The target is an HTH merR-type domain-containing protein, or possibly one domain of it. The site is largely helical, with hydrophobic side chains among charged ones and a few loop residues. The starting binder has 83 residues and meets it with two helices.

Target sequence: MKKTTLSNSYNDFLSQVKVGIREVSDMTGISVRQLRYWEEKKIITSVDPNSAIRKFTLADIKKAILIKELIDDGYSLDGAAAKVEKRLKNINSLMDLIDLKLIEQ

Starting binder, the first baseline: EEDDDLEELEEFSKNFLKLFKKFRKNRRILRELLKAFRKYLEKLLEILFELTGDGKVKKKAKRFVSELKKEVEEILEEVEEED

Here is the predicted structure of the unmutated complex.
Amino acid sequence: MKKTTLSNSYNDFLSQVKVGIREVSDMTGISVRQLRYWEEKKIITSVDPNSAIRKFTLADIKKAILIKELIDDGYSLDGAAAKVEKRLKNINSLMDLIDLKLIEQ
Amino acid sequence: EEDDDLEELEEFSKNFLKLFKKFRKNRRILRELLKAFRKYLEKLLEILFELTGDGKVKKKAKRFVSELKKEVEEILEEVEEED
Repeated sequence: MKKTTLSNSYNDFLSQVKVGIREVSDMTGISVRQLRYWEEKKIITSVDPNSAIRKFTLADIKKAILIKELIDDGYSLDGAAAKVEKRLKNINSLMDLIDLKLIEQ
Repeated sequence: EEDDDLEELEEFSKNFLKLFKKFRKNRRILRELLKAFRKYLEKLLEILFELTGDGKVKKKAKRFVSELKKEVEEILEEVEEED
């Protein structure tokens, strides 16, 4: 019998959407050239890096938007990426903590 | 503090509504995103009902998540009606 945790439900949600780089560019306002640069720097990662066709998930799109917002506020690319990555890790940790609290009670 | 952590999670979750607006021109994708987000919110709400402890924090979280889920359901109805 399969038991779904909060963390699993969240990650399933984040894995939705598989769109190409041009669609990501249209949604985020980040140029295709910049998105390729961010991928090269490993700031975002396509679903299958070995595939000839780059596909990105909701997780990638959300991360890109958050980074762009900080860049628009004056952060460097590397500074924005680090801050966003820390925030996303904190969110994951909160969900893991909540799942653990349910088990321990 | 646990109250601040829960508030962070709630704000982060609500922020996805802004992101969904960027999918308005692709209604099929938007529909699938909203359904998946609803499942996440349903799970969060289920867990909040199962947690014991501080009733005040839990009550606020339940209210917030229930309202967010209702908003998602209303958007879903709009998307499905236009198909």

All structures and outcomes here are model predictions, so experiments might show something different.

Problem: Binder N26, in a loop, has no steady contact, and I29 grazes target V17 and V19. N26F/I29T and the baseline are predicted to bind about equally. True or false?

Solution: True, and the baseline stays. F26 rests on target E23 and M27, and T29 on target V17. The changes may each matter little, or they may cancel.

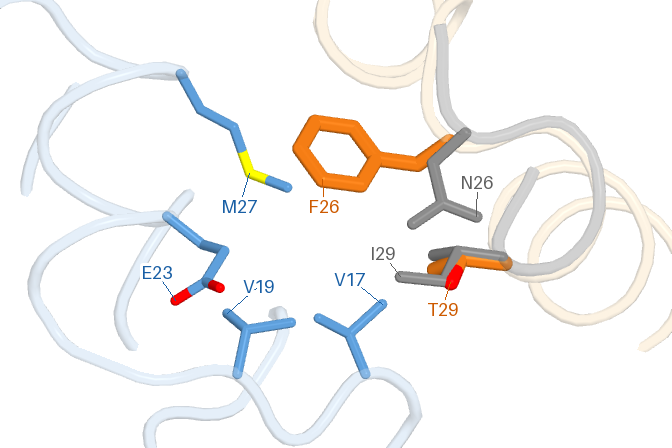
N26F and I29T near target V17, V19, E23 and M27, with old side chains gray, new ones orange and target residues blue. Each close-up shows one of several predicted models, with close polar atoms joined by dashes; the discussion ignores those that don't recur across predictions.

Problem: Binder E2 and E8 form salt bridges to target K101 and R87, respectively. E8 also touches target I91 and L94, and L33 meets target V17 and L58. Is predicted binding better after E2S/E8M/L33I?

Solution: No, it's worse. I33 keeps its partners and M8 meets target N90 and I91, but both salt bridges vanish, a possible cause.

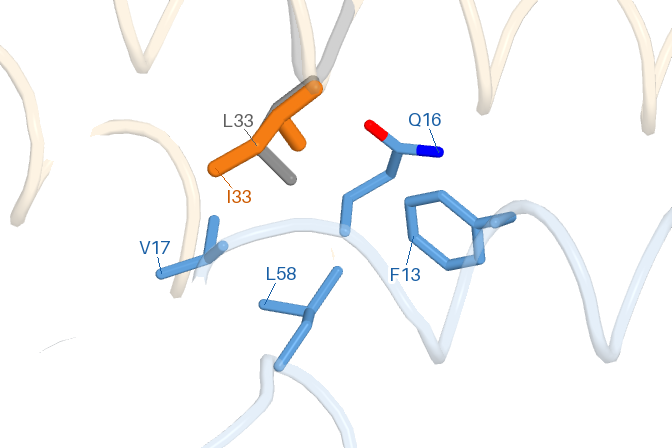
L33I near target F13, Q16, V17 and L58.

Problem: Binder E8 pairs with target R87, and F37 lies against target F13. Should we prioritize E8D/F37L?

Solution: No, predicted binding falls sharply, and no reliable pose emerges. Aspartate shortens the charge's reach and leucine removes a ring; either could matter.

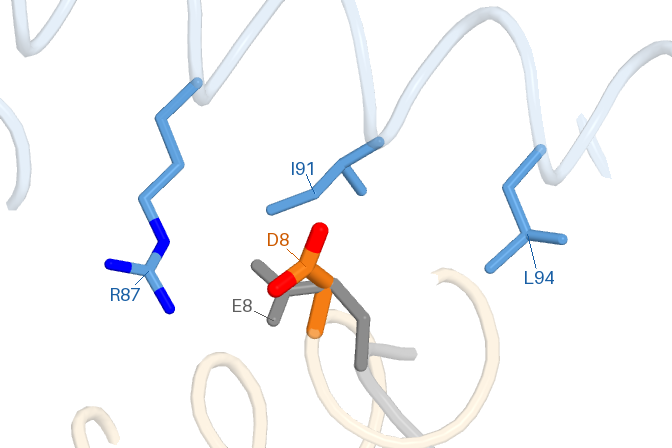
E8D near target R87, I91 and L94.

Problem: Binder E2 pairs with target K101, N26 is free, and Y40 sits against target L6, Y10 and M95. Say whether E2L/N26F/Y40F raises predicted binding.

Solution: It does, and this becomes the baseline. F40 adds target S9 and F13, while F26 covers target D26 and M27. L2 only brushes target K101, which now pairs with binder D5, and E8 loses its salt bridge. Shedding the tyrosine hydroxyl may suit a greasy pocket, though this step isolates no change.

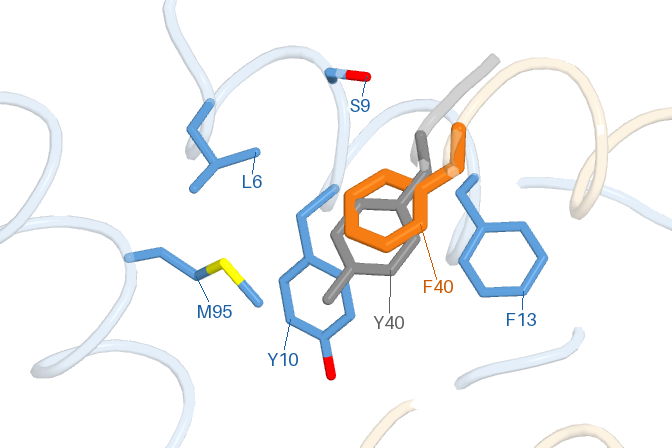
Y40F near target L6, S9, Y10, F13 and M95.

Problem: Binder L19 touches target K62 and I65, F23 touches target M27, I61 and I65, and K43 touches target T4 and S9. L19W/F23L/K43Q leaves predicted binding about level. True or false?

Solution: False, it is worse. W19 reaches target L58, I61 and I65, and Q43 hydrogen-bonds to target S9, but L23 keeps only target M27. Leucine may underfill that spot, or tryptophan may crowd its neighbors.

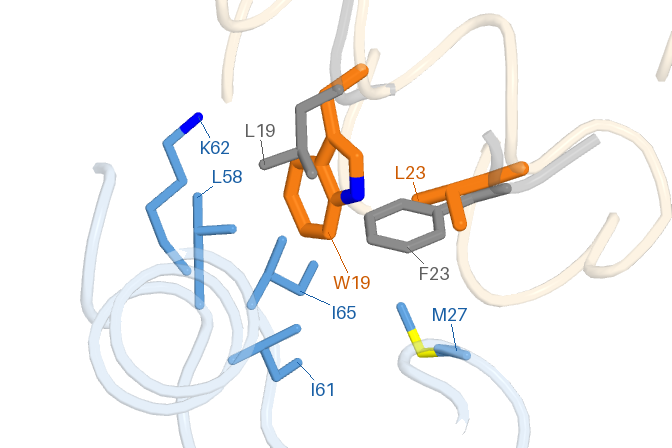
L19W and F23L near target M27, L58, I61, K62 and I65.

Problem: Binder E1 grazes target K101, F26 covers target D26 and M27, and I47 meets target L6 and L102. Does E1Q/F26M/I47F improve predicted binding?

Solution: No, it is much worse. Q1 has no steady partner, M26 retains only target M27, and F47 adds target T5. Binder D5 loses its salt bridge and L9 loses target I98, so the added bulk may displace the first helix.

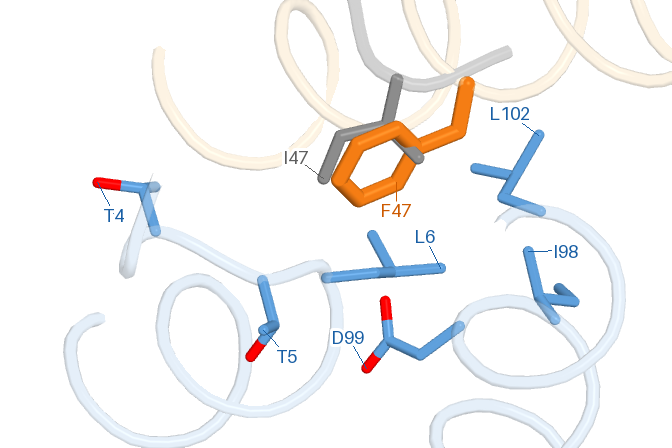
I47F near target T4, T5, L6, I98 and L102.

Problem: Binder L9 nestles against target L94, M95 and I98, and L51 against target K101 and L102. Does L9R/L51V deserve priority?

Solution: No, predicted binding drops steeply, with no dependable pose. Arginine at 9 is the likelier culprit, since burying a charge among nonpolar side chains is costly.

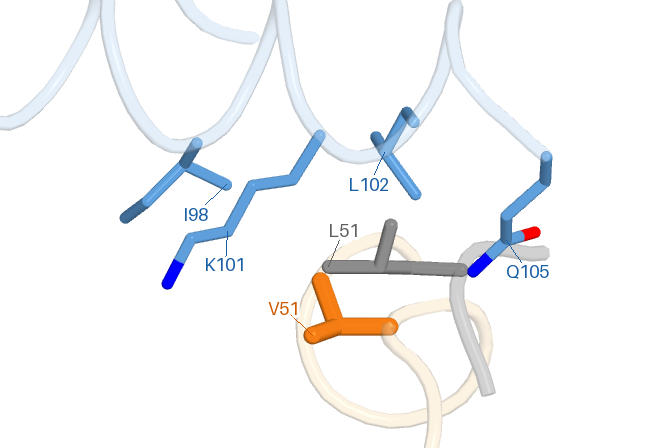
L51V near target I98, K101, L102 and Q105.

Problem: Binder F26 covers target D26 and M27, E32 grazes target V17, and I47 meets target L6 and L102. Say whether F26I/E32V/I47Y raises predicted binding.

Solution: It lowers it greatly. I26 and V32 only skim target M27 and Q16, respectively, while Y47 hydrogen-bonds to the target T4 backbone. Binder D5 and L9 lose the same contacts as with I47F. Both variants remove F26 and put a ring at 47, so either could be responsible.

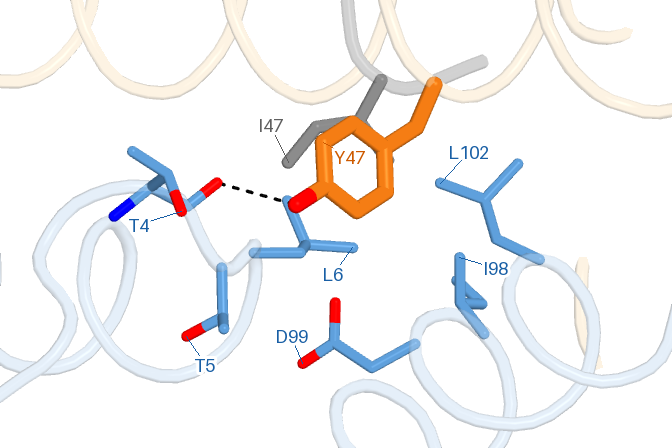
I47Y near target T4, T5, L6, I98 and L102.

Problem: Binder E8 touches target L94, and F40 spans target L6, S9, Y10, F13 and M95. E8N/F40M is predicted to bind about as well as the baseline. True or false?

Solution: False, it does worse. N8 hardly reaches target L94, and M40 keeps only target Y10 and F13. A flexible chain probably fills this pocket less well than a broad ring.

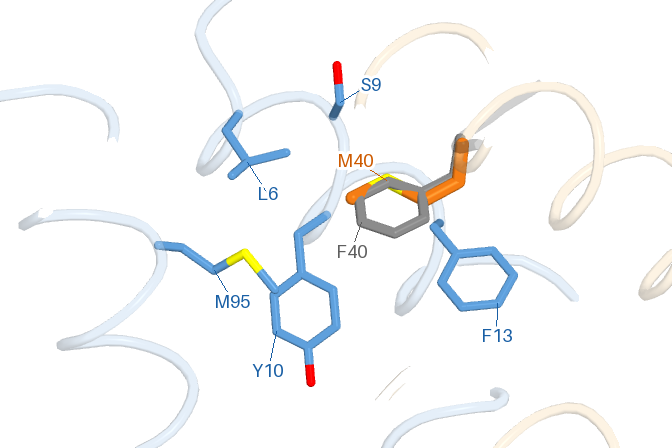
F40M near target L6, S9, Y10, F13 and M95.

Problem: Binder L9 contacts target L94, M95 and I98. F20 and F37 both touch target F13, and F20 also touches target L58. Is predicted binding better after L9N/F20K/F37L?

Solution: No, it's far worse, and the binder cannot be placed with confidence. Polar groups at 9 and 20 and a smaller residue at 37 plausibly erode the hydrophobic face.

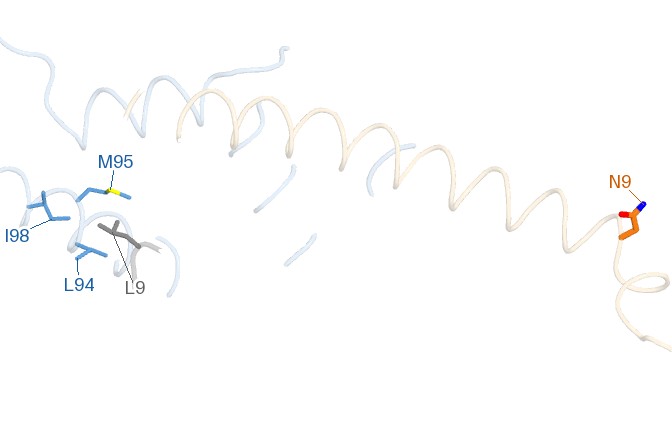
L9N, laid onto the baseline pose, near target L94, M95 and I98.

Problem: Binder F16 lies among target Y10, F13, L14, L58 and K62. L44 touches target L6, and L51 touches target K101 and L102. Should we prioritize F16H/L44A/L51N?

Solution: No, predicted binding falls. H16 hydrogen-bonds to target K62 but otherwise keeps only target F13, and A44 scarcely reaches target L6. N51 hydrogen-bonds to target K3. The new polar contacts apparently do not repay the lost packing.

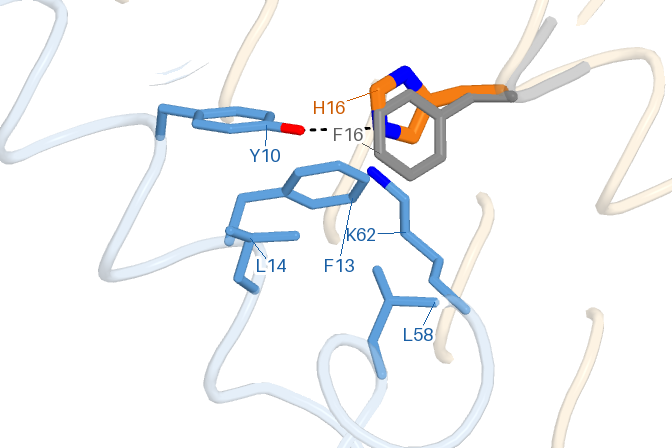
F16H near target Y10, F13, L14, L58 and K62.

Problem: Binder F12 meets target Y10, I91 and M95, F20 meets target F13 and L58, and L33 meets target V17 and L58. Say whether F12I/F20I/L33Q raises predicted binding.

Solution: It lowers it drastically, leaving no trustworthy pose. Blame cannot be assigned, though changing both 20 and 33 may strip the cover from target L58.

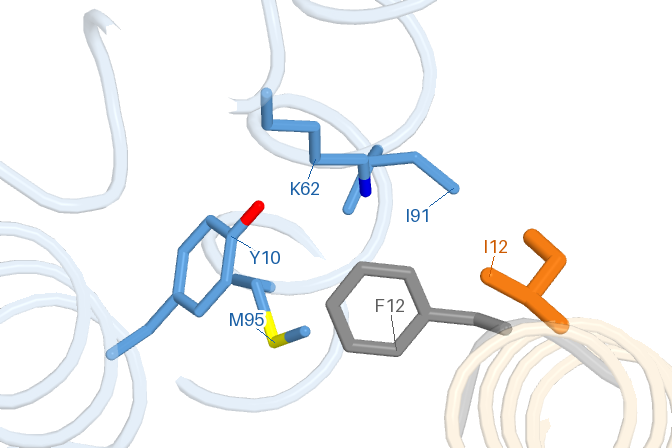
F12I, laid onto the baseline pose, near target Y10, K62, I91 and M95.

Problem: Binder F23 rests on target M27, I61 and I65, and F37 on target F13. F23L/F37Q roughly matches the baseline in predicted binding. True or false?

Solution: False, it is far worse and has no reliable pose. F23L kept a pose earlier in different company, which casts suspicion on polar glutamine at 37.

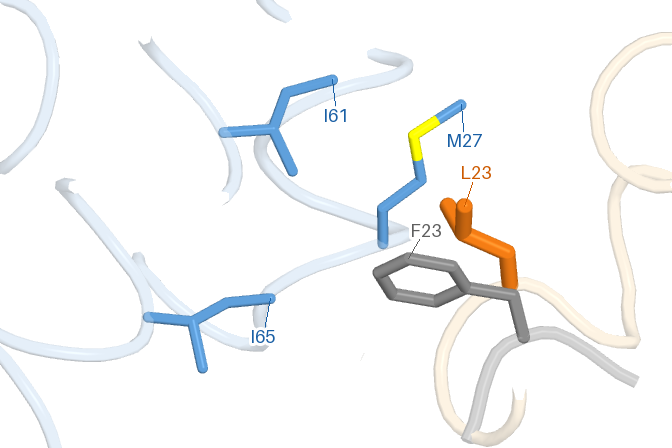
F23L near target M27, I61 and I65.

Problem: Binder F12 meets target Y10, I91 and M95, and L19 touches target K62 and I65. Is predicted binding better after F12V/L19F?

Solution: Better, yes, and both changes join the baseline. V12 keeps only target I91, while F19 adds target L58 and I61, and binder D5 gains target I98. Phenylalanine may fit this patch well, although tryptophan also reached it in a losing variant. The gain cannot be divided between the changes, but a ring at 12 seems dispensable.

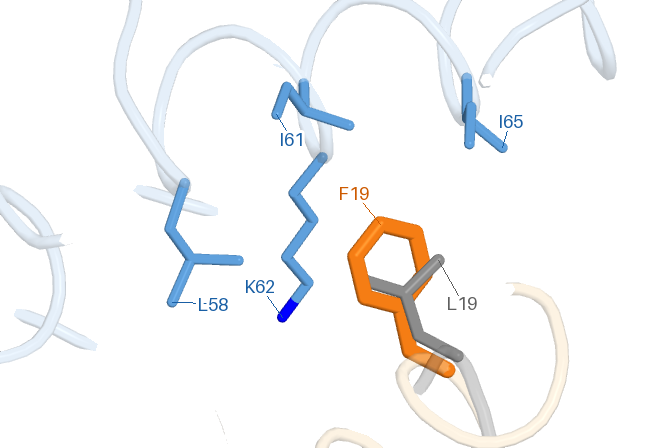
L19F near target L58, I61, K62 and I65.

Problem: Binder D5 touches target L94 and I98 and pairs with target K101. F23 meets target M27 and I65, and E50 meets target L102 and Q105. Is D5P/F23Y/E50N one to prioritize?

Solution: No, predicted binding declines. Y23 keeps its partners and N50 keeps a backbone hydrogen bond to target Q105, but P5 touches only target L97. Proline removes the salt bridge and may distort the helix.

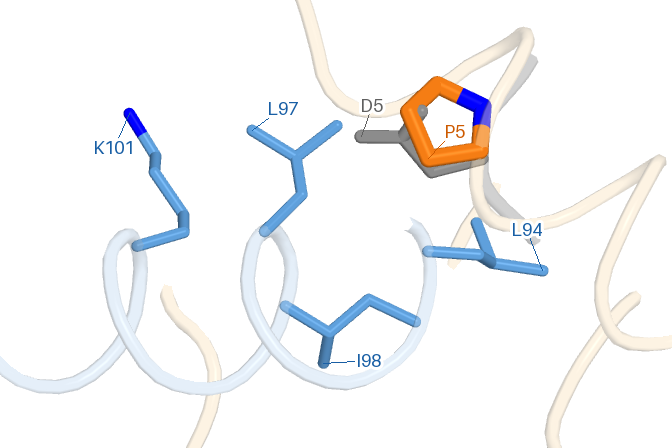
D5P near target L94, L97, I98 and K101.

Problem: Binder E8 touches target L94, F16 contacts target Y10, F13, L14 and K62, and F23 meets target M27 and I65. Say whether E8Q/F16L/F23W raises predicted binding.

Solution: It lowers it severely. Q8 keeps its partner, but L16 holds only target K62. W23 hydrogen-bonds to the target M27 backbone and reaches target L58 and I61, which binder F19 loses. Position 16 is probably underfilled, and tryptophan may crowd out F19.

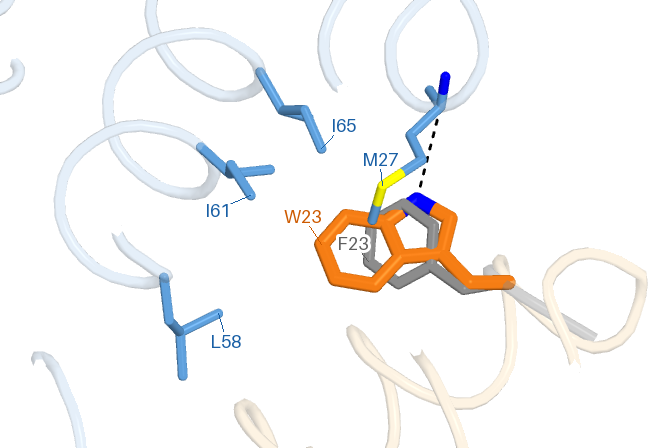
F23W near target M27, L58, I61 and I65.

Problem: Binder L33 contacts target V17 and L58, and F37 contacts target F13. L33K/F37I is predicted to bind about like the baseline. True or false?

Solution: False, it is much worse, with no convincing pose. Lysine brings charge to a nonpolar patch. Every variant replacing F37 has also lost its pose, suggesting that this ring matters, although it never changed alone.

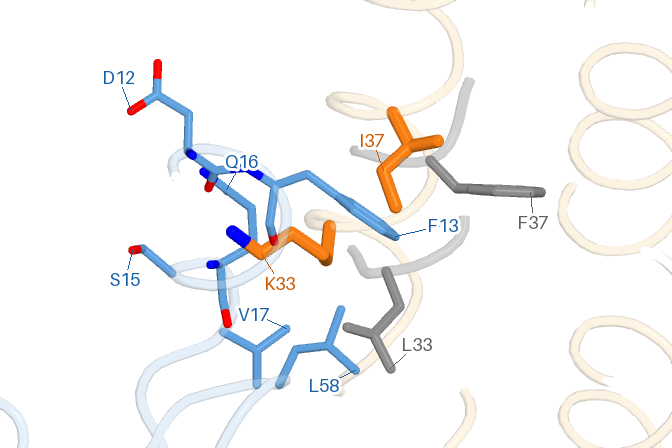
L33K and F37I, laid onto the baseline pose, near target F13, Q16, V17 and L58.

Problem: Binder E42 has no steady partner, and L51 touches target K101 and L102. Does E42D/L51N improve predicted binding?

Solution: No, it is about unchanged, and the baseline stays. D42 remains free, while N51 hydrogen-bonds to target K3 and still touches target L102. This edge seems to accept a polar residue, so the earlier F16H/L44A/L51N loss more likely arose at 16 or 44.

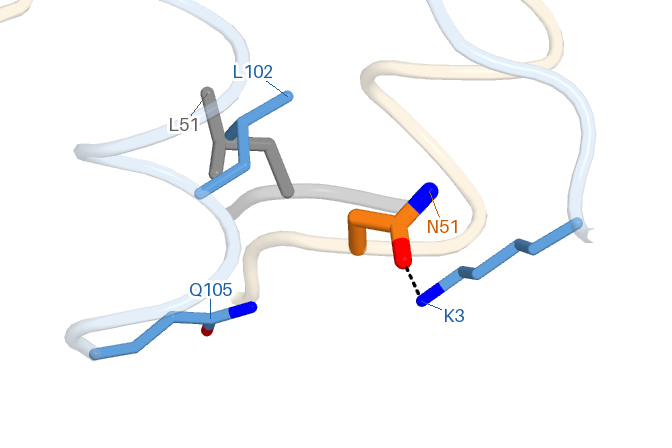
L51N, with the old binder laid onto the new pose, near target K3, L102 and Q105.

Problem: Binder E8 touches target L94, L9 contacts target L94, M95 and I98, and I47 meets target L6. Should we prioritize E8D/L9A/I47E?

Solution: No, predicted binding plunges and the pose shifts. D8 hydrogen-bonds to target N90, E47 moves to target L102, and A9 merely skims target I91 and L94. Binder D5 loses its salt bridge. Shrinking 9 and charging 47 probably loosen the hydrophobic anchoring.

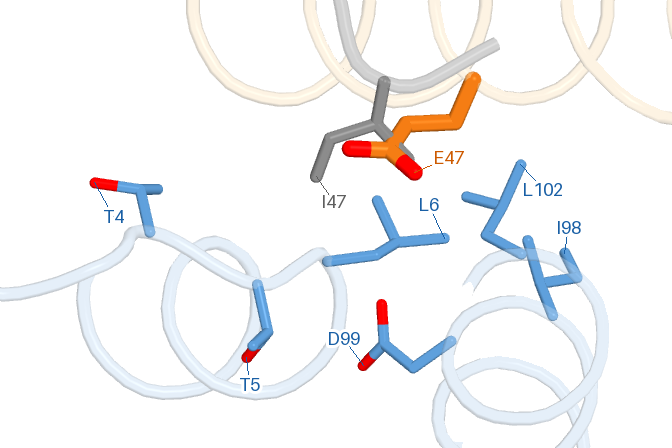
I47E near target T4, T5, L6, I98 and L102.

The best design carries E2L/F12V/L19F/N26F/Y40F. It is predicted to bind far better than the start, with a confidently modelled interface.

Final binder: ELDDDLEELEEVSKNFLKFFKKFRKFRRILRELLKAFRKFLEKLLEILFELTGDGKVKKKAKRFVSELKKEVEEILEEVEEED

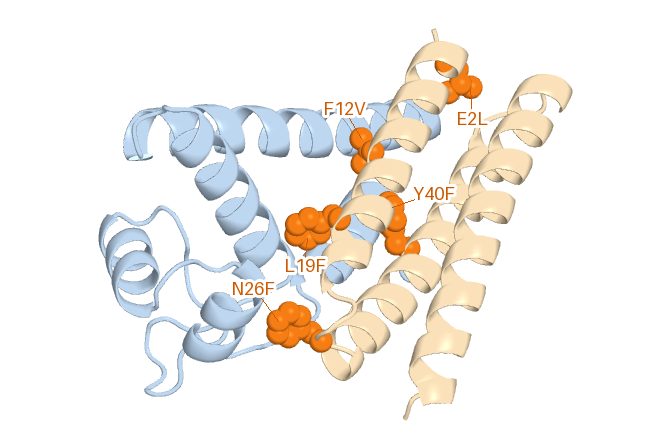
The final complex, with the target pale blue, the binder pale orange and side chains that differ from the start as orange spheres.

What does this target want? Since changes always came in groups, each preference is an inference. The predictions favor a broad hydrophobic face, with phenylalanines at binder 16, 20, 37 and 40 around target F13 and its neighbors. They favor more phenylalanines at binder 19, 23 and 26, across target M27, L58, I61 and I65.

Aliphatic residues suit binder 9, against target L94, M95 and I98, binder 33, against target V17 and L58, and binder 44 and 47, against target L6. At the rim, the predictions favor an acid such as binder D5 near target K101, and they tolerate valine at binder 12 and asparagine at 51.

They disfavor polar or charged groups in the hydrophobic face, smaller replacements for its central rings, tryptophan at binder 19 or 23, rings at 47 and proline at 5. A new hydrogen bond seldom appears to make up for lost packing.